Nanobody mutations at the surface of a Rhizobium etli GFA protein

An arginine projects from a strand of the target, a GFA family glutathione-dependent formaldehyde-activating protein from Rhizobium etli, on a surface that mixes charged and hydrophobic side chains. The binder is a 116-residue nanobody. All structures, and all gains and losses in binding, are computed estimates rather than measurements.

Target sequence: MRRRSGSCLCGAVAYSVEGEPLRVGLCHCADCRKSSGSAFVFFAVWPRPAFSHTGQIATFAGRSFCPACGGRLFCLQEETVEIRLGSLDSPPTDLEPTYELWIKRREAWLRELPGAKQYAEDVN

Starting nanobody: EVKLVESGGGLVQPGGSLRLSCAASGSLSSLLAVGWYRQTPGKQRDLVADIFGEDLIYYGDSVKGRFTISRDNTKNTVYLQMNSLKPEDTAVYYCYGLSSDSKYYWGQGTQVTVSS

Predicted structure:
């Protein structure tokens, strides 16, 4: 079973996920832009039992981060965890997005990912 | 508010087939995800299969190629066709829905037992 690890910039918070993610995507929505400081978020979703972490985190609106360095890491939900893949320890990843959300807010200089499903807003 | 009711579970021999149905009281098309988890005693729930959004379908590795998820929005029903059943597929199967505000809705569960 494949295991992937990630951490914040200062190393105080670390996590691991076991097995393959349920799905991998990009999100261009305004909340993802503001919460990351990036033009989009590259993320993947794992089942909650596949996830563990160490270190003290802080959370705002479901988004968990390192209070010491501000590293934006993951979002915990009831059955799943969403990992911000930029926080994985070993770039480049072996993960490729299969869909993009909120493409109506995608920067004009970013091209549509080939083979990824394109959603104007959320998946519905 | 969405209510989910499963049916179609039962006892079946290895290699057999079952079709689970999940009837919803609200519109399935308003949910971000619909699908099936399963749980054996003393273990965490495992995602078996789901439909995320309109057409993003996931299958767990242990069921891929044997199980097929589908839905009929006009009947507000989600189906799980389970073929080539194995003893390790024995579990309580739960229908689930995920709303846009990240709330999970769960059915009551239906027992599937694969035993000779």
């Amino acid at each position: 079973m494949r295991r992937r690890s990630g951490s914040c910039l200062c190393g105080a918070v670390a996590y691991s996920v076991e097995g393959e993610p349920l799905r991998v995507g990009l999100c261009h929505c305004a909340d993802c832009r503001k919460s990351s400081g990036s033009a989009f978020v590259f993320f993947a979703v794992w089942p909650r039992p596949a996830f563990s972490h160490t270190g003290q985190i802080a959370t705002f609106a479901g988004r968990s981060f390192c209070p010491a360095c501000g590293g934006r890491l993951f979002c915990l939900q009831e059955e799943t965890v969403e990992i911000r893949l930029g926080s994985l320890d070993s770039p480049p990843t072996d993960l490729e997005p299969t869909y993009e959300l909120w493409i109506k807010r995608r920067e004009a200089w970013l091209r549509e990912l080939p083979g990824a499903k394109q959603y104007a807003e959320d998946v519905n | 508010e969405v209510k989910l009711v499963e049916s179609g579970g039962g006892l079946v021999q290895p290699g057999g087939s079952l079709r689970l149905s999940c009837a919803a009281s609200g519109s399935l098309s308003s949910l971000l995800a619909v699908g099936w988890y399963r749980q054996t005693p003393g273990k965490q729930r495992d995602l078996v299969a789901d439909i995320f959004g309109e057409d993003l379908i996931y299958y767990g590795d242990s069921v891929k190629g044997r199980f097929t998820i589908s839905r009929d929005n006009t009947k507000n029903t989600v189906y799980l066709q389970m073929n080539s059943l194995k003893p390790e597929d024995t579990a309580v199967y739960y229908c689930y829905g995920l709303s846009s505000d990240s709330k999970y809705y769960w059915g009551q569960g239906t027992q599937v037992t694969v035993s000779s």

Numbering is sequential along each chain and follows no antibody scheme. Residues belong to the nanobody unless assigned to the target.

The first mutant combines F52L, E54V and Y104N. In CDR2, Phe52 rests against target Arg23, Tyr99 and Val123, and Glu54 grazes the target's C-terminus. In CDR3, Tyr104 lies against target Glu78 and Glu79. In simulations, this variant is predicted to bind far less favorably than the starting design, which remains the current lead. No reliable pose emerges, possibly because both aromatic surfaces are gone.

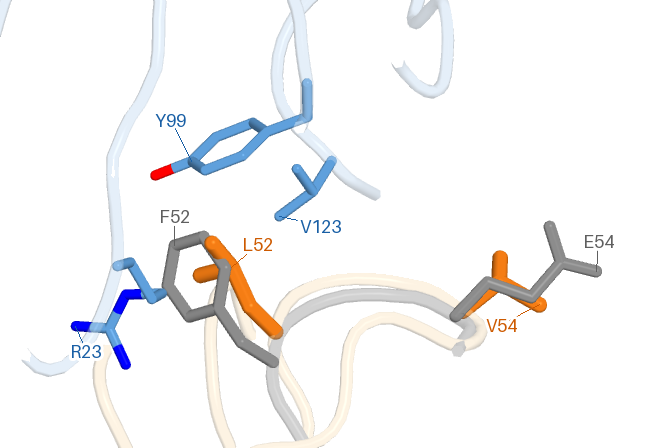
F52L and E54V near target Arg23, Tyr99 and Val123, with old side chains gray, new ones orange and target residues blue. Dashes in these pictures mark polar contacts in a single prediction; the text follows the consensus of the predictions, so the two can differ.

S29L, L31F and L32E alter CDR1, where the Leu31 backbone hydrogen-bonds to target Asn124 and the other two residues skim the same terminus. When they are introduced, predicted binding improves, and all three are kept. Phe31 retains the backbone bond and Glu32 settles against target Val123, while Asp55 and Leu56 lose packing with target Lys117. These contacts do not clearly explain the gain.

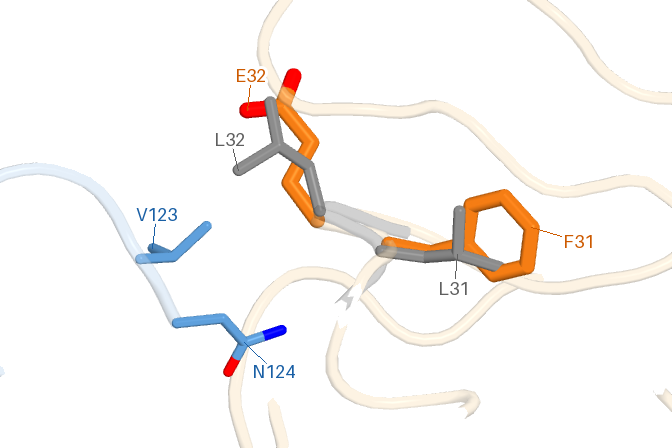
L32E and L31F beside target Val123 and Asn124.

S102K and Y104W replace a serine that brushes target Gln77 and the tyrosine on target Glu78 and Glu79. Scoring suggests better predicted binding, and the pair is carried forward. Trp104 also reaches target Thr80, and Glu54 gains a salt bridge to target Lys117. The larger ring plausibly covers this stretch better, although Lys102 may contribute.

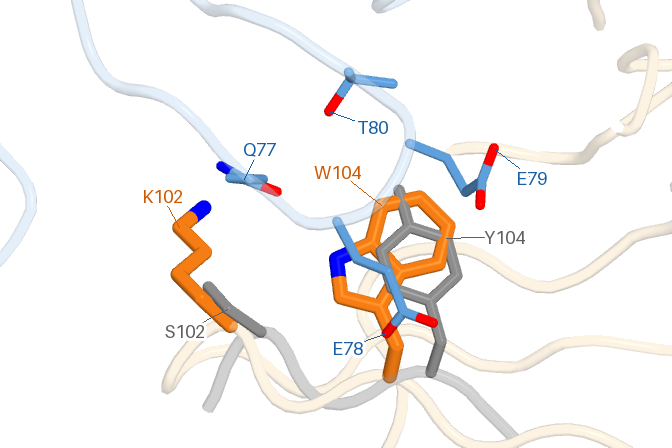
Y104W and S102K with target Gln77 through Thr80.

E54V and W104N replace that bridging glutamate and the tryptophan spanning target Glu78 to Thr80. In the simulated complex, the mutant is expected to bind much less favorably than the current lead. Val54 cannot form the bridge, Asn104 trades packing for a hydrogen bond to target Glu78, and Trp106 loses its own bond to that residue. Either mutation could be responsible.

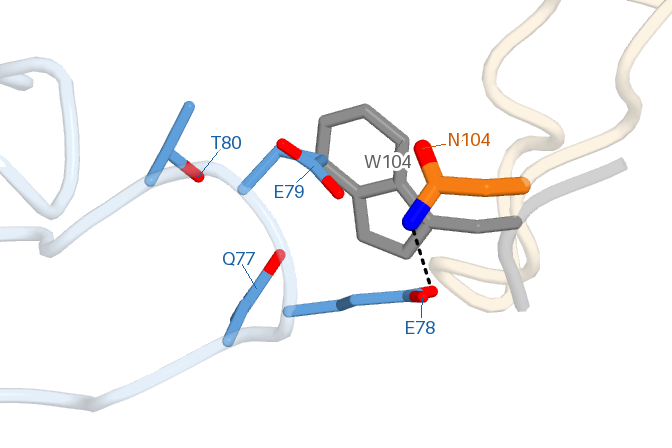
W104N with target Gln77 through Thr80.

G53L and Y58R change a CDR2 glycine in faint contact with target Tyr119 and Val123, and a tyrosine resting on target Leu22. With both introduced, predicted binding weakens sharply, and no dependable pose is found. Crowding at position 53 or loss of the ring at 58 could account for this.

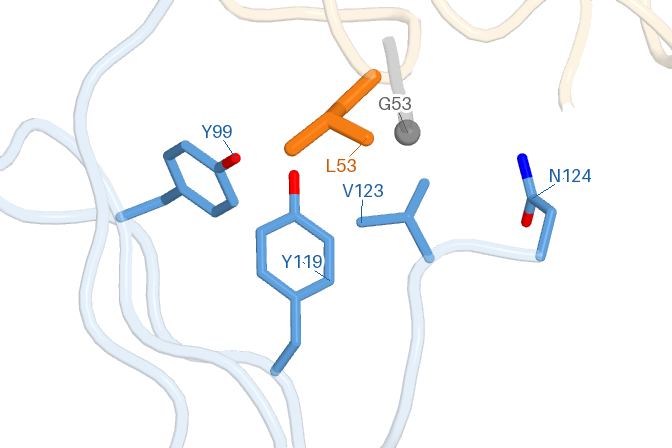
G53L among target Tyr99, Tyr119, Val123 and Asn124.

L98E changes a CDR3 leucine that only grazes target Gln77. Scoring predicts better binding, and this mutant becomes the current lead. Glu98 forms a salt bridge with target Arg23, as does Asp50, and Tyr58 extends to target Pro21. Pairing the arginine with carboxylates appears to outweigh some packing lost by Tyr37, Gln44 and Trp104.

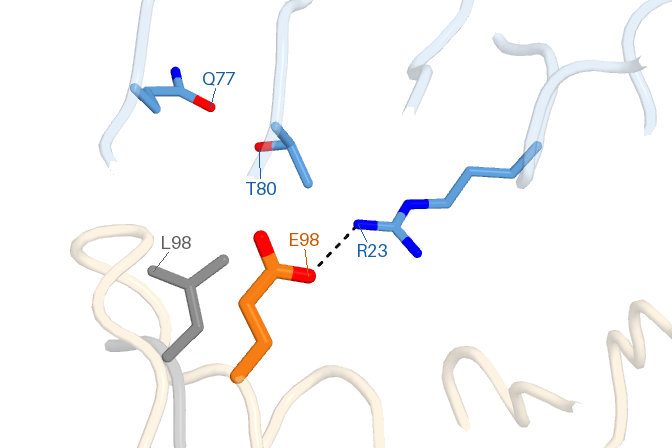
L98E with target Arg23, Gln77 and Thr80.

F52E and L56R place charges where Phe52 meets target Arg23, Tyr99 and Val123, and Leu56 meets target Tyr99 and Lys117. Simulations predict far less favorable binding, without a trustworthy pose. The patch around target Tyr99 probably needs nonpolar partners, since burying a charge strips it of water.

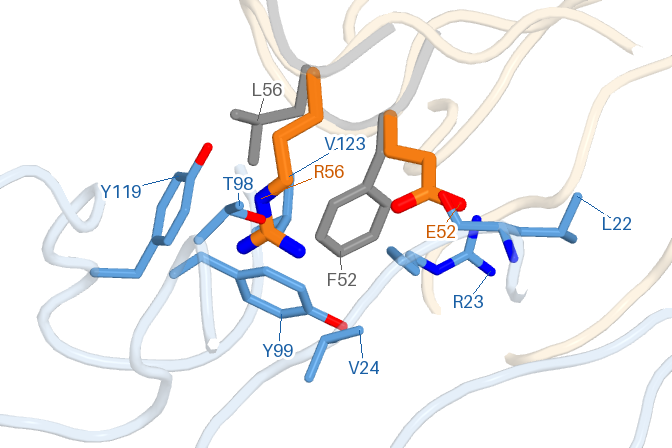
F52E and L56R laid onto the earlier design's pose, near target Arg23, Tyr99 and Val123.

E32M, E98V and W104Y replace a glutamate near the like-charged target Asp122, the glutamate paired with target Arg23, and the tryptophan on target Glu79 and Thr80. When they enter the current lead, computed binding weakens. Met32 contacts target Val123, Tyr104 lies on target Glu78 and Glu79, and Lys102 pairs with target Glu82, but Val98 has no stable partner. The lost arginine bridge may outweigh the new contacts.

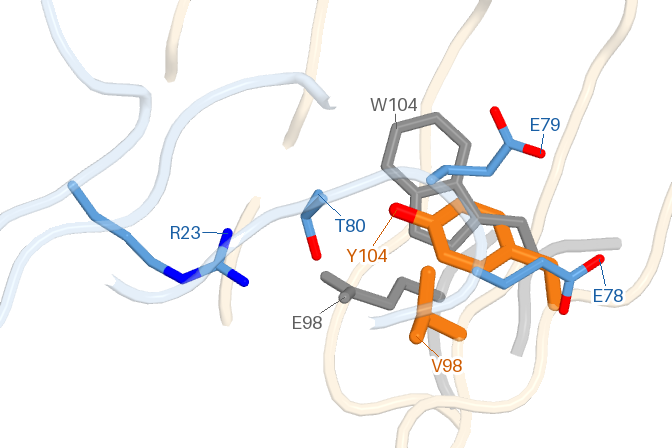
W104Y and E98V with target Arg23, Glu78, Glu79 and Thr80.

F31Y, D50W and Y58H involve, respectively, the backbone bond to target Asn124, a bridge to target Arg23, and packing against target Pro21 and Leu22. The simulated variant is predicted to bind far less favorably and cannot be placed with confidence. Exchanging the Asp50 charge for a bulky ring is one plausible cause.

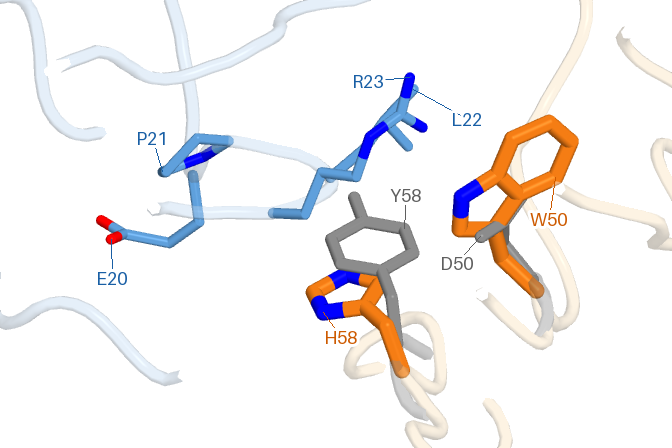
Y58H and D50W beside target Glu20 through Arg23.

D55E and E98Y alter the acids paired with target Lys117 and Arg23, respectively. Introducing them greatly weakens predicted binding. Glu55 keeps its bridge, whereas Tyr98 packs against and hydrogen-bonds to target Gln77. Asp50 also loses its bridge, so the unpaired arginine is the likeliest explanation.

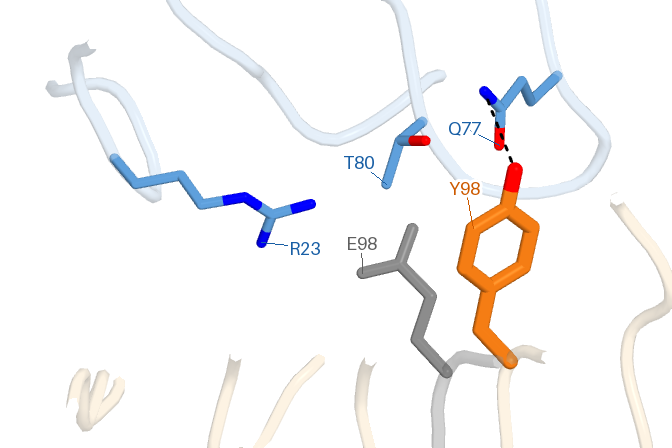
E98Y with target Arg23, Gln77 and Thr80.

E98D, K102L and K103I shorten the acid bridging to target Arg23 and replace lysines that lie against target Gln77 and skim target Glu78. Scoring suggests much poorer predicted binding, and no reliable pose results. Aspartate may fall short of the arginine, or the lysines may suit this acidic part of the target; the mutant cannot separate these effects.

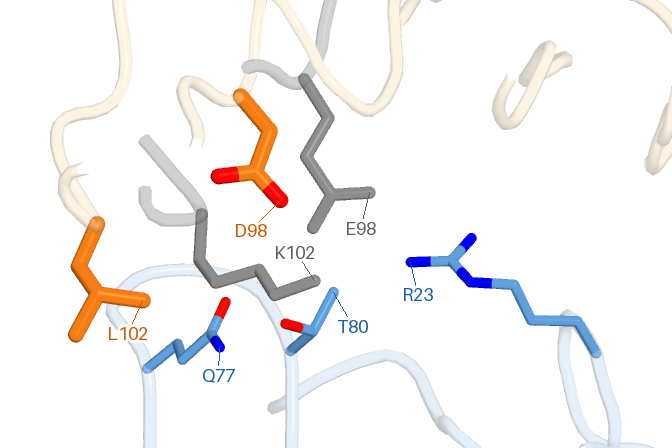
E98D and K102L near target Arg23, Gln77 and Thr80.

W104K exchanges the ring on target Glu79 and Thr80 for a flexible cation. In simulations, the mutant is expected to bind far less favorably than the current lead. Lys104 touches target Glu79 without forming a salt bridge, and Glu98 loses its bridge to target Arg23. The ring may therefore help position CDR3.

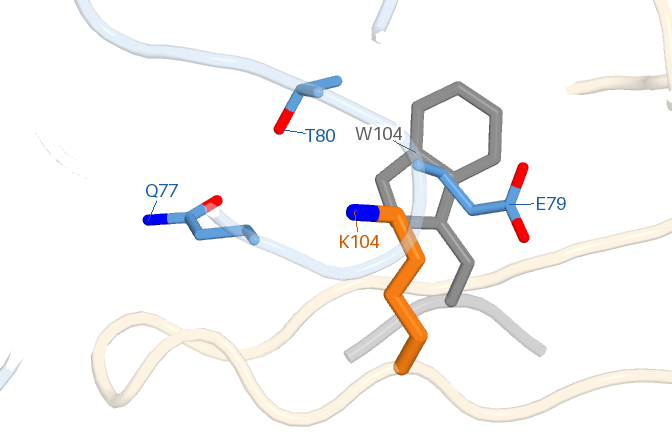
W104K with target Gln77, Glu79 and Thr80.

E32V, A33K and D50F change the glutamate near target Asp122, an alanine at the edge of target Arg23, and the aspartate paired with that arginine. With these in place, predicted binding falls steeply and the pose is uncertain. Removing an acid while adding a lysine beside the arginine probably spoils the charge match.

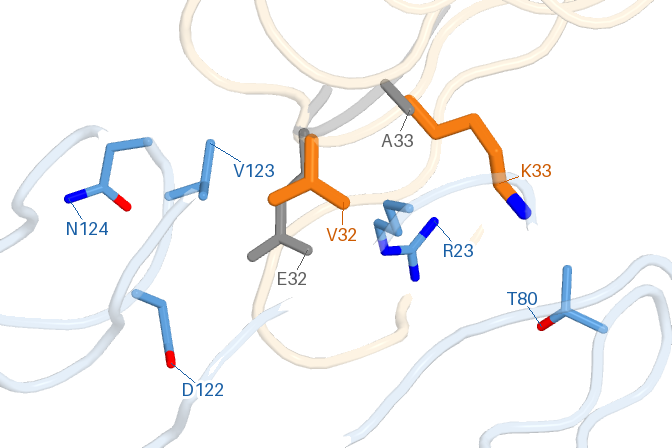
E32V and A33K near target Arg23, Asp122 and Val123.

F52Y and E98Y put tyrosines in place of the ring on target Arg23, Tyr99 and Val123 and the CDR3 acid paired with that arginine. Scoring points to far poorer predicted binding. Tyr52 keeps the same partners, but Tyr98 again contacts target Gln77 and the Asp50 bridge again disappears. The repetition implicates E98Y, although it is not tested alone.

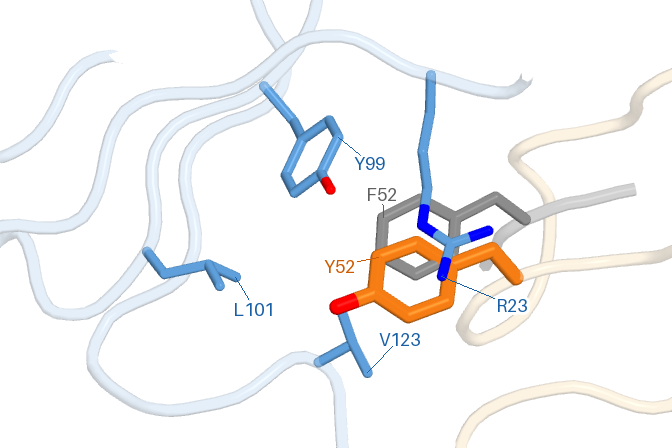
F52Y among target Arg23, Tyr99, Leu101 and Val123.

S30H, L56I and I57T change the leucine on target Tyr99 and Lys117, along with two residues lacking stable target contacts. In simulations, the variant is predicted to bind more favorably, and it becomes the current lead. Ile56 retains only target Tyr99, Thr57 brushes target Leu22, and His30 finds no lasting partner. The contacts leave the gain unexplained.

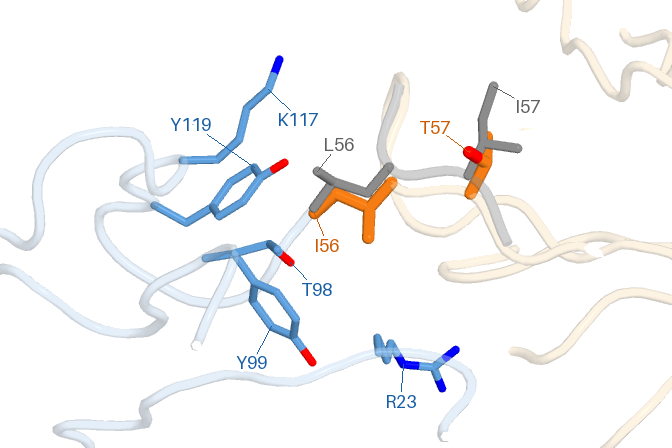
L56I and I57T near target Arg23, Tyr99 and Lys117.

D50Y replaces the CDR2 aspartate bridging to target Arg23. When it is introduced, modelled binding weakens. Tyr50 lies against target Leu22 and Arg23 and hydrogen-bonds to the latter, but the Glu54 and Glu98 bridges are lost too. Neutral contacts seem an incomplete substitute for charge pairing here.

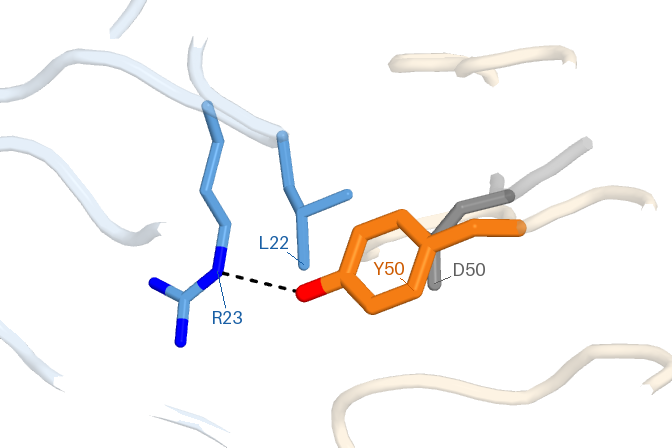
D50Y beside target Leu22 and Arg23.

I56R changes the isoleucine resting on target Tyr99. Scoring suggests much poorer predicted binding. Arg56 instead contacts target Thr98 and hydrogen-bonds to its backbone, while Asp50 loses its bridge. This single mutation supports the inference that position 56 needs a hydrophobic side chain against the target's tyrosine.

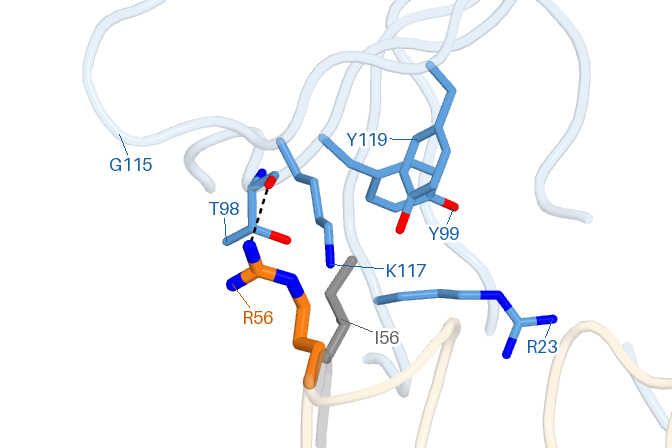
I56R near target Thr98, Tyr99 and Lys117.

W104K, now made in the updated lead, again replaces the ring on target Glu79 and Thr80. The simulated variant is predicted to bind far less favorably. Lys104 only skims target Gln77 to Glu79, and Glu54 and Glu98 lose their bridges, although Ser100 gains contact with target Asp122. The tryptophan again appears to support interactions beyond its own.

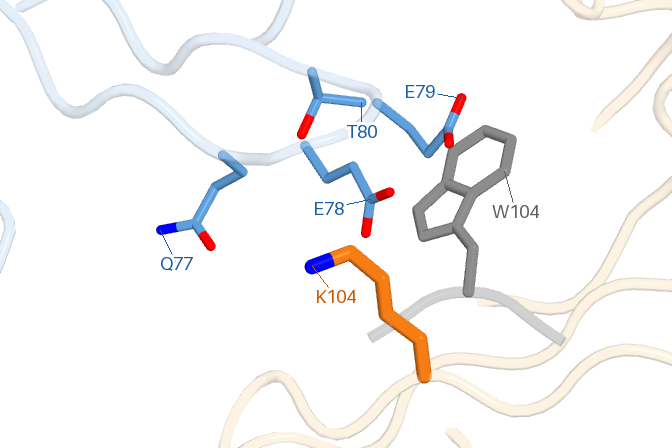
W104K with target Gln77 through Thr80.

The best design overall carries S29L, S30H, L31F, L32E, L56I, I57T, L98E, S102K and Y104W. It is predicted to bind far better than the starting nanobody, with a confidently modelled interface.

Final nanobody: EVKLVESGGGLVQPGGSLRLSCAASGSLLHFEAVGWYRQTPGKQRDLVADIFGEDITYYGDSVKGRFTISRDNTKNTVYLQMNSLKPEDTAVYYCYGESSDKKWYWGQGTQVTVSS

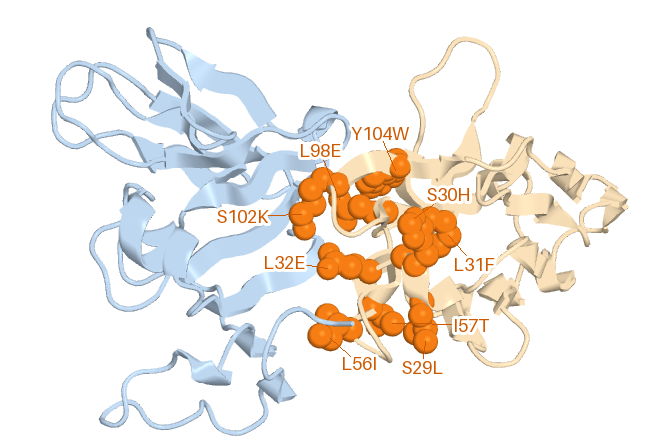
The final complex, with the target pale blue, the nanobody pale orange and side chains that differ from the start as orange spheres.

The predictions favor acids facing the target's basic residues: Asp50 and Glu98 at target Arg23, and Glu54 and Asp55 at target Lys117. Around these they favor hydrophobic packing, with aromatic Phe52 on target Arg23, Tyr99 and Val123, an aliphatic residue at 56 on target Tyr99, and Leu47 and Tyr58 on target Leu22. A large ring at 104 covers target Glu79 and Thr80 alongside Trp106, while CDR1 holds target Asn124 through its backbone. Single mutations give the firmest evidence for positions 50, 56, 98 and 104. The predictions disfavor aromatic replacements for the acids at 50 and 98, a positive charge at 56, and asparagine or lysine at 104, even though the nearby target glutamates might seem to invite a cation.